# Substitutions in an antibody Fv designed against CutA

The target was the divalent-cation tolerance protein CutA from the Bacteroidota/Chlorobiota group: MEKNQDLQIVFVTTNHYENASMMARNIISEQLAACCSVVPNVTSFYNWEEKLIENNEYMMIIKTTAEKLNDLENRIQQLHEYEIPEIIAIPASSVSLSYLNWMNRVLPSNDNNL

Starting Fv (numbered sequentially along each chain, with H: for heavy, L: for light and no prefix for target residues): VH: EVQLVESGGGLIQPGGSLRLSCAASGLDPRSRRMSWVRQAPGKGLEWVSVIINERKTYYADSVKGRFTISRDNSKNTLYLQMNSLRAEDTAVYYCARLIGVPDSWGQGTLVTVSS VL: DIQMTQSPSSLSASVGDRVTITCQASQDVLFVFNWYQQKPGKAPKLLIYDASKLKTGVPSRFSGSGSGTDFTFTISSLQPEDIATYYCQQYSYFPYTFGQGTRLEIK

This is the structural model for those sequences.
């Protein structure tokens, strides 16, 4: 396992598979993310407009780099159907070398050649 | 299912103002993004405006500075305030959800701008 | 602004014919792209979303393909009820834009 300073895992939820799928196809195509997984059947509990909401949702698990985070967020905000989409990034502490190498190949930046 | 009904269209003189309404039902309260789309008689569809939330609104260049999109979430109602109306604003105005599925369109309301 | 150019602007075909309509975007819009059907006096109906995905309840004779700047809409076997105007639309970037429409008629 390699210590990682750059890999980001981004969580996004949405209400329909079709919206998640559309966002995933587009962010991968734009090279804003290397991979996006969509997890169905997520039950979400939260307060919205002073009501407790219990809803079935879809969770997107997006793998990208810190360099891409701002552009990724902006694009998800543009494409997402929610007024206030959940977009949360966490750094990966370690990653396997082969996966990291693959990510760097599919998600090049000016600095990836170093 | 999302149901949309427009109202407030009518005949107005150039330079006048008009406010359109779109009553919505079945909206997900987290997802109230809505657009206005217009269609001049015998012509194609033209996107006019979208409201994502109270701080994020976007407009077609043809209406910027003259039209204002807003909403009242307590009434589930979308508005289009149209000022400084011109003959080329004559159209059927639809409220619509334009991002993939689920889609929804109202029946449209006619705005006629003529002397 | 992204210009969406449909071809042809009008089309006449016989029942059972394969019909193809194209749409070209002036900039890359990826897959953020829809096809609509509009019958006279009615609001548009979504047929194809995300460039190629068929909306639930839409007959399988309708299909879409393409990405980026070049998109194709196909009716594999034209039916009488398919008389309509068809519009492409991008929503990749603001302002959202529609093609000018393709009027489809039966010979």
């Amino acid at each position: 396992m390699e210590k990682n300073q750059d890999l980001q895992i981004v969580f996004v939820t949405t209400n329909h598979y079709e919206n998640a799928s559309m966002m995933a196809r587009n962010i991968i195509s734009e090279q804003l993310a290397a991979c996006c997984s969509v997890v169905p059947n997520v039950t979400s509990f939260y307060n919205w407009e002073e009501k407790l909401i219990e809803n079935n949702e879809y969770m997107m698990i997006i793998k990208t780099t810190a360099e891409k985070l701002n552009d990724l967020e902006n694009r998800i905000q543009q494409l997402h159907e929610y007024e206030i989409p959940e977009i949360i990034a966490i750094p990966a502490s370690s990653v396997s070398l082969s996966y990291l190498n693959w990510m760097n190949r599919v998600l090049p930046s000016n600095d990836n050649n170093l | 299912e999302v149901q949309l009904v427009e109202s407030g269209g009518g005949l107005i003189q150039p330079g006048g103002s008009l406010r359109l309404s779109c009553a919505a039902s079945g909206l997900d309260p987290r997802s109230r993004r809505m657009s206005w789309v217009r269609q001049a008689p015998g012509k194609g569809l033209e996107w006019v405006s979208v409201i994502i939330n109270e701080r994020k609104t976007y407009y077609a260049d043809s209406v910027k500075g003259r039209f204002t999109i807003s909403r009242d979430n307590s009434k589930n109602t979308l508005y289009l305030q149209m000022n400084s109306l011109r003959a080329e604003d004559t159209a059927v105005y639809y409220c619509a959800r334009l991002i993939g599925v689920p889609d929804s369109w109202g029946q449209g309301t006619l705005v006629t701008v003529s002397s | 602004d992204i210009q969406m150019t449909q071809s042809p602007s009008s089309l006449s075909a016989s029942v059972g014919d394969r019909v193809t309509i194209t749409c070209q975007a002036s900039q890359d819009v990826l897959f953020v792209f829809n096809w609509y059907q509009q019958k006279p006096g009615k609001a548009p109906k979504l047929l194809i979303y995300d460039a190629s995905k068929l909306k639930t309840g839409v007959p399988s004779r309708f299909s879409g393909s393409g990405s980026g700047t070049d998109f194709t809409f196909t009716i594999s076997s034209l039916q009488p009820e398919d008389i309509a105007t068809y519009y492409c639309q991008q929503y990749s970037y603001f302002p959202y834009t529609f093609g000018q429409g393709t009027r489809l008629e039966i010979k």

All structures and outcomes here were computed rather than measured, so treat them as unverified predictions.

## Design 1: L:Ser92Lys

Next to the starting baseline, the L:Ser92Lys variant was predicted to bind far worse. In CDR-L3, L:Ser92 had hydrogen-bonded to the target's Arg75 through both side chain and backbone. The lysine variant could not be placed reliably, so its contacts are unknown, but a long, positive side chain probably suited the space beside an arginine poorly. Serine stayed.

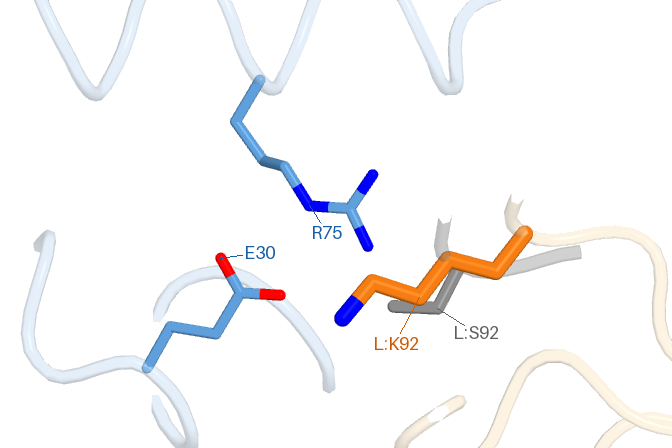
L:Ser92Lys, with the old side chain in gray, the new one in orange and target residues Glu30 and Arg75 in blue. The close-ups each come from a single predicted structure, whose polar contacts are dashed; the text goes by what most predictions agree on, which may be fewer bonds.

## Design 2: H:Val101Tyr + L:Ser92Gly

The computed verdict on H:Val101Tyr + L:Ser92Gly was improved binding. In CDR-H3, tyrosine rested against Glu18, as valine had. Glycine gave up the serine's side-chain hydrogen bond to Arg75 but kept the backbone one, and neighboring L:Tyr93 gained a hydrogen bond to that arginine. The larger ring or the roomier CDR-L3 could have helped, but neither was tested alone. The pair became the baseline.

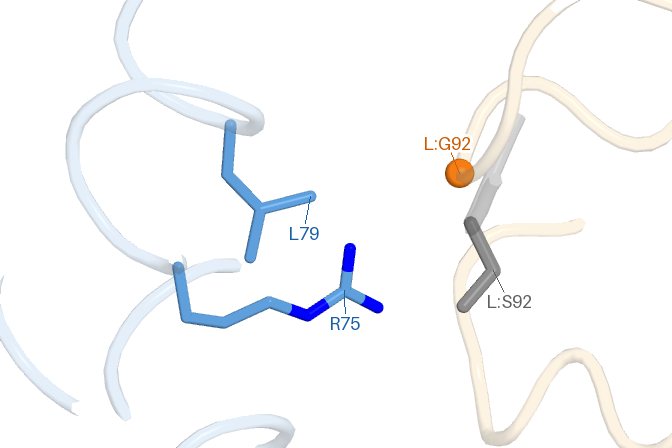
L:Ser92Gly with target residues Arg75 and Leu79.

## Design 3: H:Arg30Gly + H:Tyr101Leu

The predicted effect of H:Arg30Gly + H:Tyr101Leu was unfavorable for binding. From CDR-H1, H:Arg30 had lain against Tyr46, Trp48 and Tyr82, hydrogen-bonded to those tyrosines and formed a salt bridge with Glu57. Glycine retained only the backbone hydrogen bond with Glu83. Since H:Leu101 still packed against Glu18, the missing arginine was the likelier cause, though the pairing left that unproven. Both substitutions were dropped.

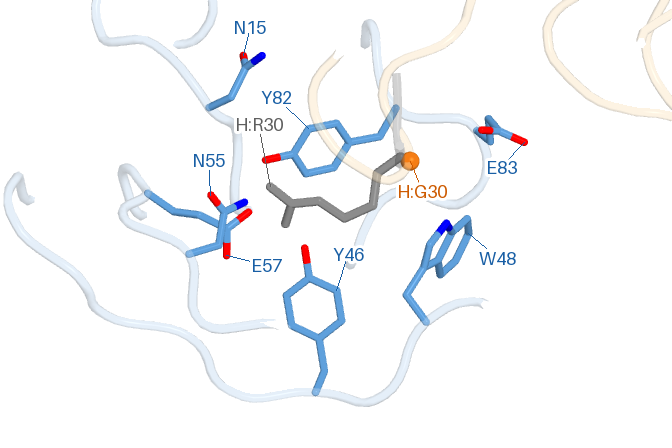
H:Arg30Gly with target residues including Tyr46, Trp48, Glu57, Tyr82 and Glu83.

## Design 4: H:Asp28Pro

For the H:Asp28Pro variant, predicted affinity rose above the baseline. This CDR-H1 aspartate had hydrogen-bonded to Asn15, whereas proline only grazed Asn15 and His16. Further along the loop, H:Pro29 gained packing against Ile53, H:Ser31 against Tyr82 and H:Arg32 against Glu83. In exchange, H:Pro29 lost its backbone hydrogen bond to Trp48, and H:Ser31 lost some contact with Glu81. Proline restricts the backbone, so it may have helped by shaping the loop. It was carried forward.

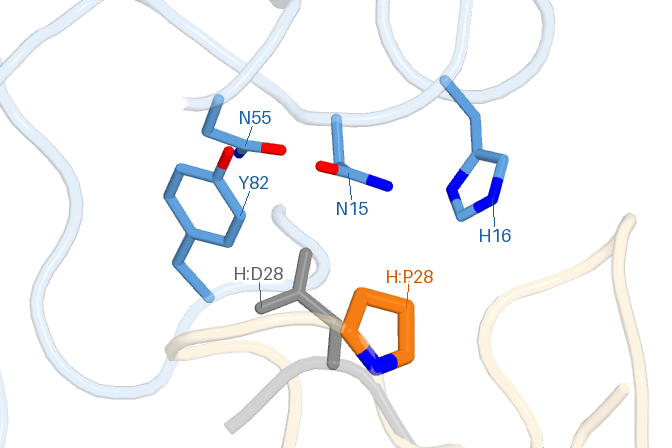
H:Asp28Pro with target residues Asn15, His16, Asn55 and Tyr82.

## Design 5: H:Pro29Ala

Compared with the baseline, H:Pro29Ala was expected to bind about equally well. The CDR-H1 proline had packed against Ile53, while the smaller alanine merely brushed Tyr46, Ile53 and Tyr82. That packing apparently contributed little. The baseline kept proline.

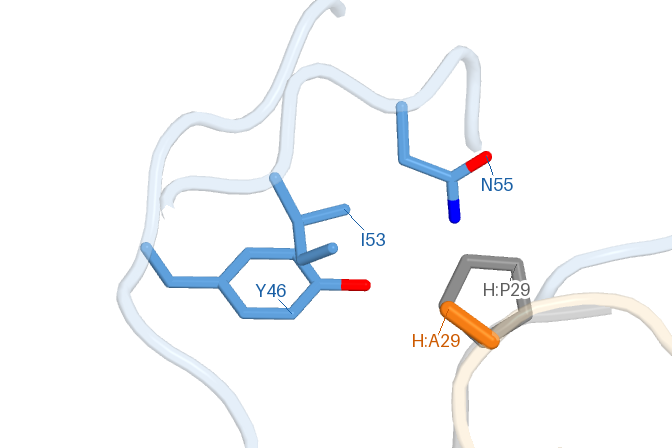
H:Pro29Ala with target residues Tyr46, Ile53 and Asn55.

## Design 6: L:Leu30Trp

For L:Leu30Trp, the prediction was improved binding. Leucine in CDR-L1 had packed against the target's Glu30, and tryptophan reached Ser29 as well. Nearby, L:Phe31 and L:Val32 gained packing against Asn26, although L:Tyr93 lost its hydrogen bond to Arg75. The broad ring plausibly covered this helical surface more fully. Tryptophan joined the baseline.

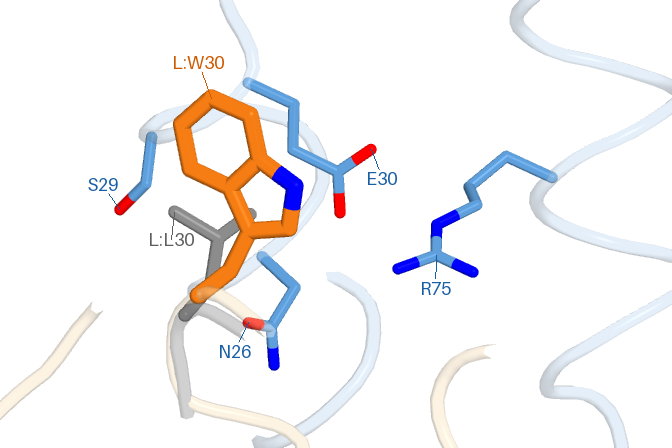
L:Leu30Trp with target residues Asn26, Ser29, Glu30 and Arg75.

## Design 7: H:Pro102Ser

The modelled effect of H:Pro102Ser on binding was roughly neutral. The CDR-H3 proline had rested on His16, while serine made no lasting target contact. H:Arg33 also lost hydrogen bonds to the backbone of Gln77 and Gln78. New hydrogen bonds, including H:Tyr101 to His16 and H:Lys56 to Gln77, may have compensated. The substitution was not kept.

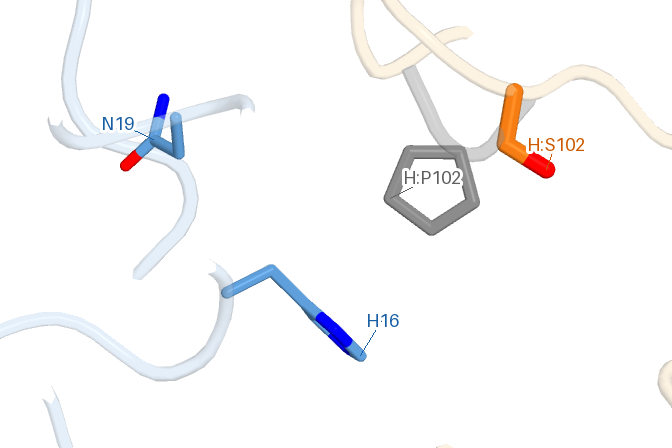
H:Pro102Ser with target residues His16 and Asn19.

## Design 8: H:Arg33Phe

With H:Arg33Phe, computed affinity fell relative to the baseline. This CDR-H1 arginine had hydrogen-bonded to the backbone of Gln77, Gln78, His80 and Tyr82, where a target helix runs into a loop, and had packed along His80 to Tyr82. Phenylalanine only skimmed His80 and Glu81. The end of a helix exposes carbonyl oxygens, so losing a positively charged hydrogen-bond donor probably explained the drop. Arginine stayed.

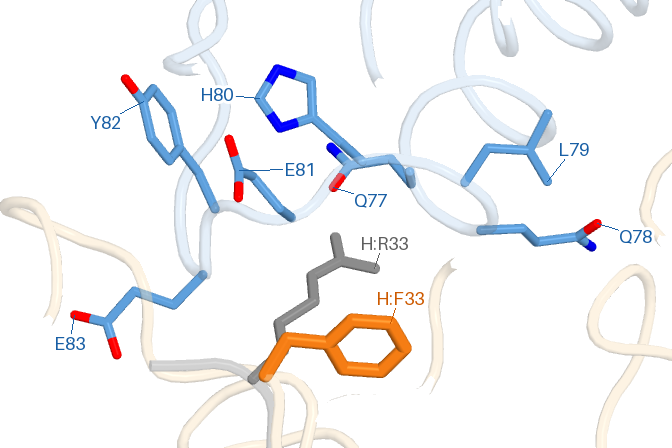
H:Arg33Phe with target residues Gln77 through Glu83.

## Design 9: L:Trp30Tyr

Next to the baseline, the L:Trp30Tyr variant was predicted to bind about as well. Tyrosine preserved the CDR-L1 packing against the target's Ser29 and Glu30, suggesting that either aromatic ring could cover this patch. Tryptophan remained in the baseline.

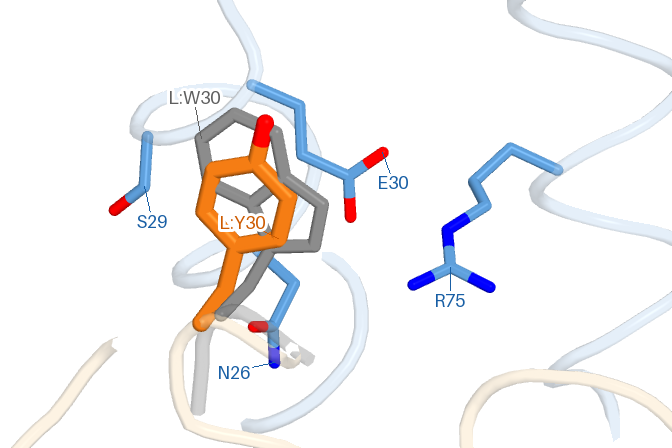
L:Trp30Tyr with target residues Asn26, Ser29, Glu30 and Arg75.

## Design 10: H:Arg30Val

The computed verdict on H:Arg30Val was sharply reduced binding. Valine kept this CDR-H1 position's packing against Tyr46, Trp48 and Tyr82, along with the backbone hydrogen bond to Glu83. It lost the salt bridge with Glu57 and a hydrogen bond to the backbone of Ile84. Touching the aromatic cluster was apparently insufficient without arginine's reach and charged tip. Valine was discarded.

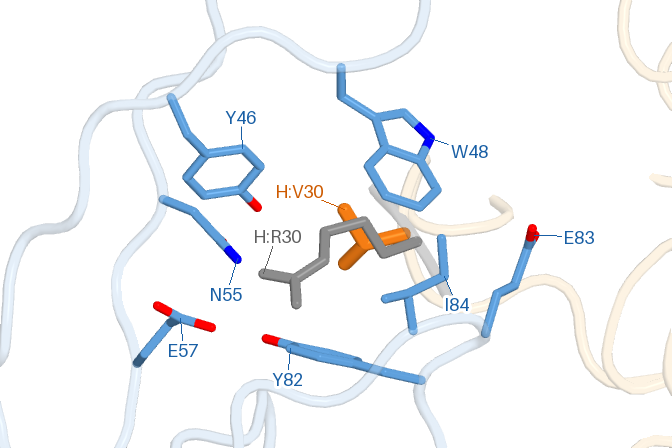
H:Arg30Val with target residues including Tyr46, Trp48, Glu57, Tyr82 and Ile84.

## Design 11: L:Gly92Asn

The predicted effect of L:Gly92Asn was strongly unfavorable for binding. In place of glycine's backbone hydrogen bond to Arg75, the CDR-L3 asparagine bonded to Arg75 through its side chain and to Gln78 through its backbone. Elsewhere, H:Arg33 and H:Asn53 lost hydrogen bonds to the backbone of Gln77 and Glu83, respectively, and L:Val32 came away from Asn26. Together with the lysine result, this suggested that larger side chains here disturbed the wider fit. Glycine stayed.

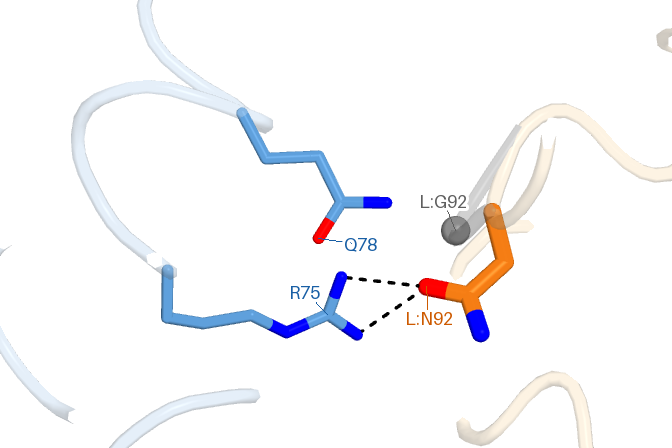
L:Gly92Asn with target residues Arg75 and Gln78.

## Design 12: H:Pro28Tyr + H:Arg32Ser

For the H:Pro28Tyr + H:Arg32Ser variant, modelled affinity dropped below the baseline. Both positions lie in CDR-H1. Tyrosine leaned on His16, whereas proline had leaned on Asn15. Serine offered a hydrogen bond to Glu83 in place of arginine's packing there and its salt bridges with Glu49 and Glu83. Either a looser loop or the lost arginine contacts could have been responsible. Neither substitution was kept.

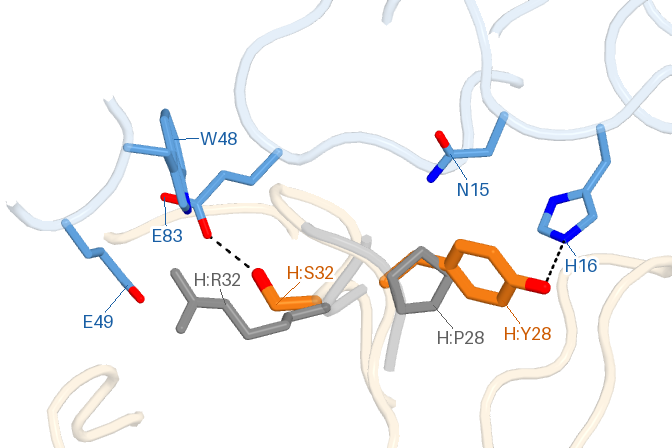
H:Pro28Tyr + H:Arg32Ser with target residues Asn15, His16, Trp48, Glu49 and Glu83.

## Design 13: L:Ser52Asp

Compared with the baseline, L:Ser52Asp was predicted to bind better. In CDR-L2, the serine's hydrogen bond to Arg25 became a salt bridge, with no contact changes elsewhere. Pairing that positive target residue with an additional negative charge was the likely benefit. Aspartate was carried forward.

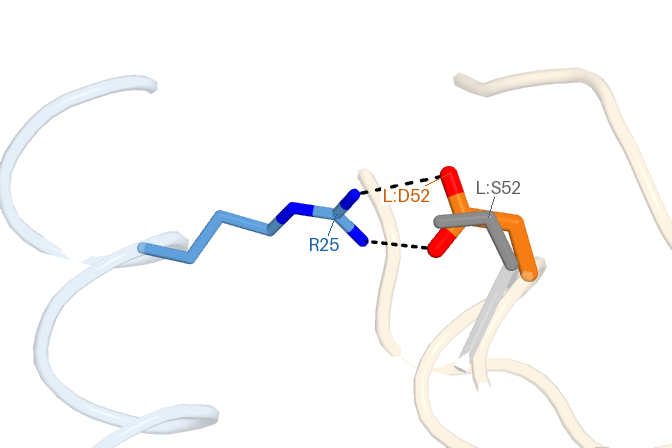
L:Ser52Asp with target residue Arg25.

## Design 14: H:Arg32Leu

For H:Arg32Leu, the prediction was essentially unchanged binding. Leucine lost the salt bridges with Glu49 and Glu83 but still packed against Glu83, and H:Pro28 in the same CDR-H1 loop gained contact with His16. The charge therefore seemed dispensable, perhaps because these salt bridges barely repaid the cost of displacing water. The baseline kept arginine.

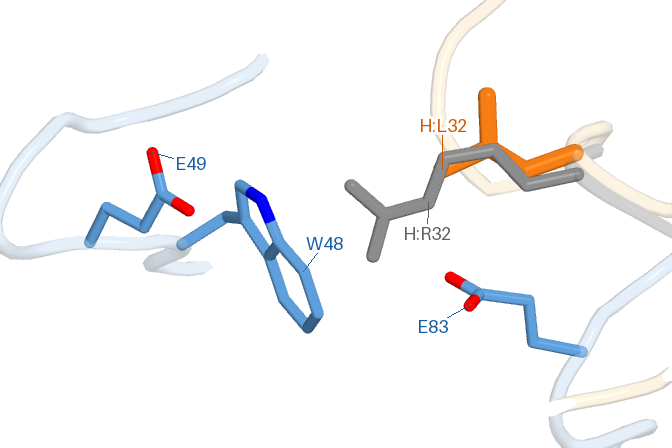
H:Arg32Leu with target residues Trp48, Glu49 and Glu83.

## Design 15: H:Arg33Phe

On the baseline now carrying L:Asp52, the computed effect of H:Arg33Phe was strongly unfavorable for binding. The arginine's hydrogen bonds to the target backbone disappeared again, leaving only glancing contact with Gln77, Gln78, His80 and Glu81. H:Asn53 also lost its hydrogen bond to the Glu83 backbone. This reinforced the inference that a nonpolar ring could not stand in for a donor here, and arginine stayed.

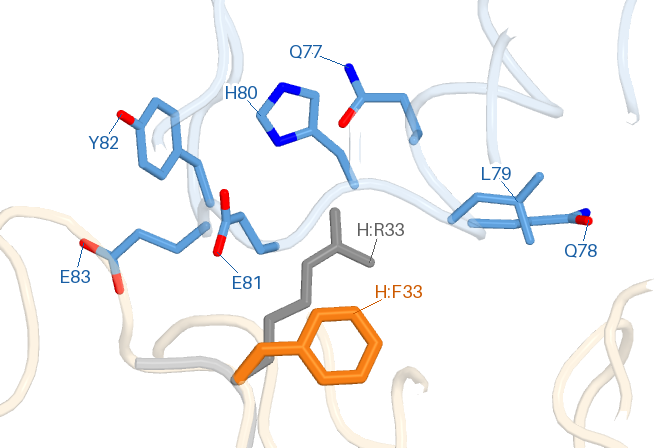
H:Arg33Phe with the target stretch from Gln77 to Glu83.

## Design 16: H:Pro28Asp + H:Arg33Phe

With H:Pro28Asp + H:Arg33Phe, predicted affinity fell relative to the baseline. Aspartate restored the original hydrogen bond to Asn15, while phenylalanine packed against Glu81 without arginine's bonds to the target backbone. H:Arg97 gained a salt bridge with Glu81, but H:Pro29 lost contact with Ile53 and H:Arg32 with Glu83. Each incoming residue had fared worse in an earlier single comparison, so both CDR-H1 changes may have contributed. The baseline was unchanged.

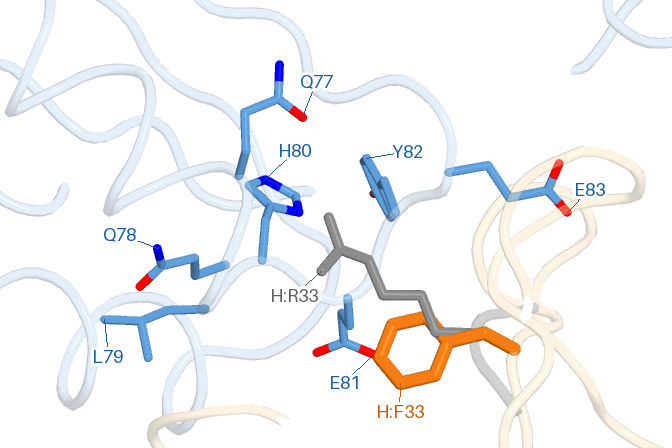
The H:Arg33Phe part of the pair, with target residues Gln77 through Glu83.

## The final design and what the predictions favor

The best overall was design 13, predicted to bind far better than the start. It carried H:Asp28Pro + H:Val101Tyr + L:Leu30Trp + L:Ser52Asp + L:Ser92Gly.

Final Fv: VH: EVQLVESGGGLIQPGGSLRLSCAASGLPPRSRRMSWVRQAPGKGLEWVSVIINERKTYYADSVKGRFTISRDNSKNTLYLQMNSLRAEDTAVYYCARLIGYPDSWGQGTLVTVSS VL: DIQMTQSPSSLSASVGDRVTITCQASQDVWFVFNWYQQKPGKAPKLLIYDADKLKTGVPSRFSGSGSGTDFTFTISSLQPEDIATYYCQQYGYFPYTFGQGTRLEIK

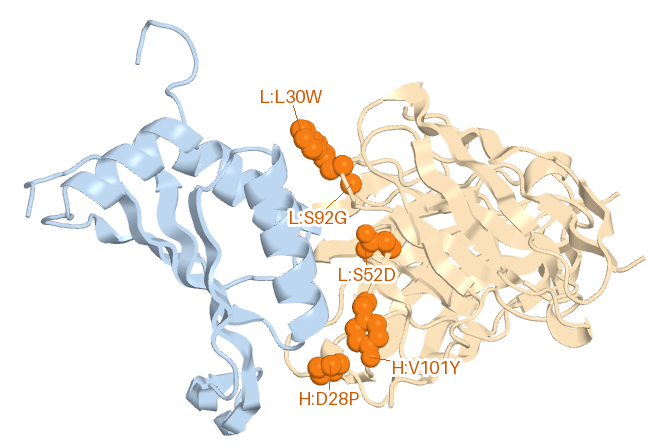
The whole final complex, with the target in pale blue, the binder in pale orange and side chains that differ from the start as orange spheres.

Above all, the predictions favored keeping H:Arg30 and H:Arg33. The first lay against Tyr46, Trp48 and Tyr82 while pairing with Glu57, and the second donated hydrogen bonds to the target backbone between Gln77 and Tyr82. Proline at H:28 appeared to support their loop. Other positions were more forgiving, with alanine tolerated at H:29, leucine at H:32 and serine at H:102.

On the light chain, the predictions favored tryptophan or tyrosine at L:30 over the target's Ser29 and Glu30, aspartate at L:52 facing Arg25, and a very small residue at L:92 whose backbone could bond to Arg75. Glycine there was introduced together with H:Tyr101, which packed against Glu18, so the credit belonged to the pair.

The changes to avoid, on these predictions, were short, uncharged residues at H:30, a nonpolar ring at H:33, and larger side chains such as lysine or asparagine at L:92.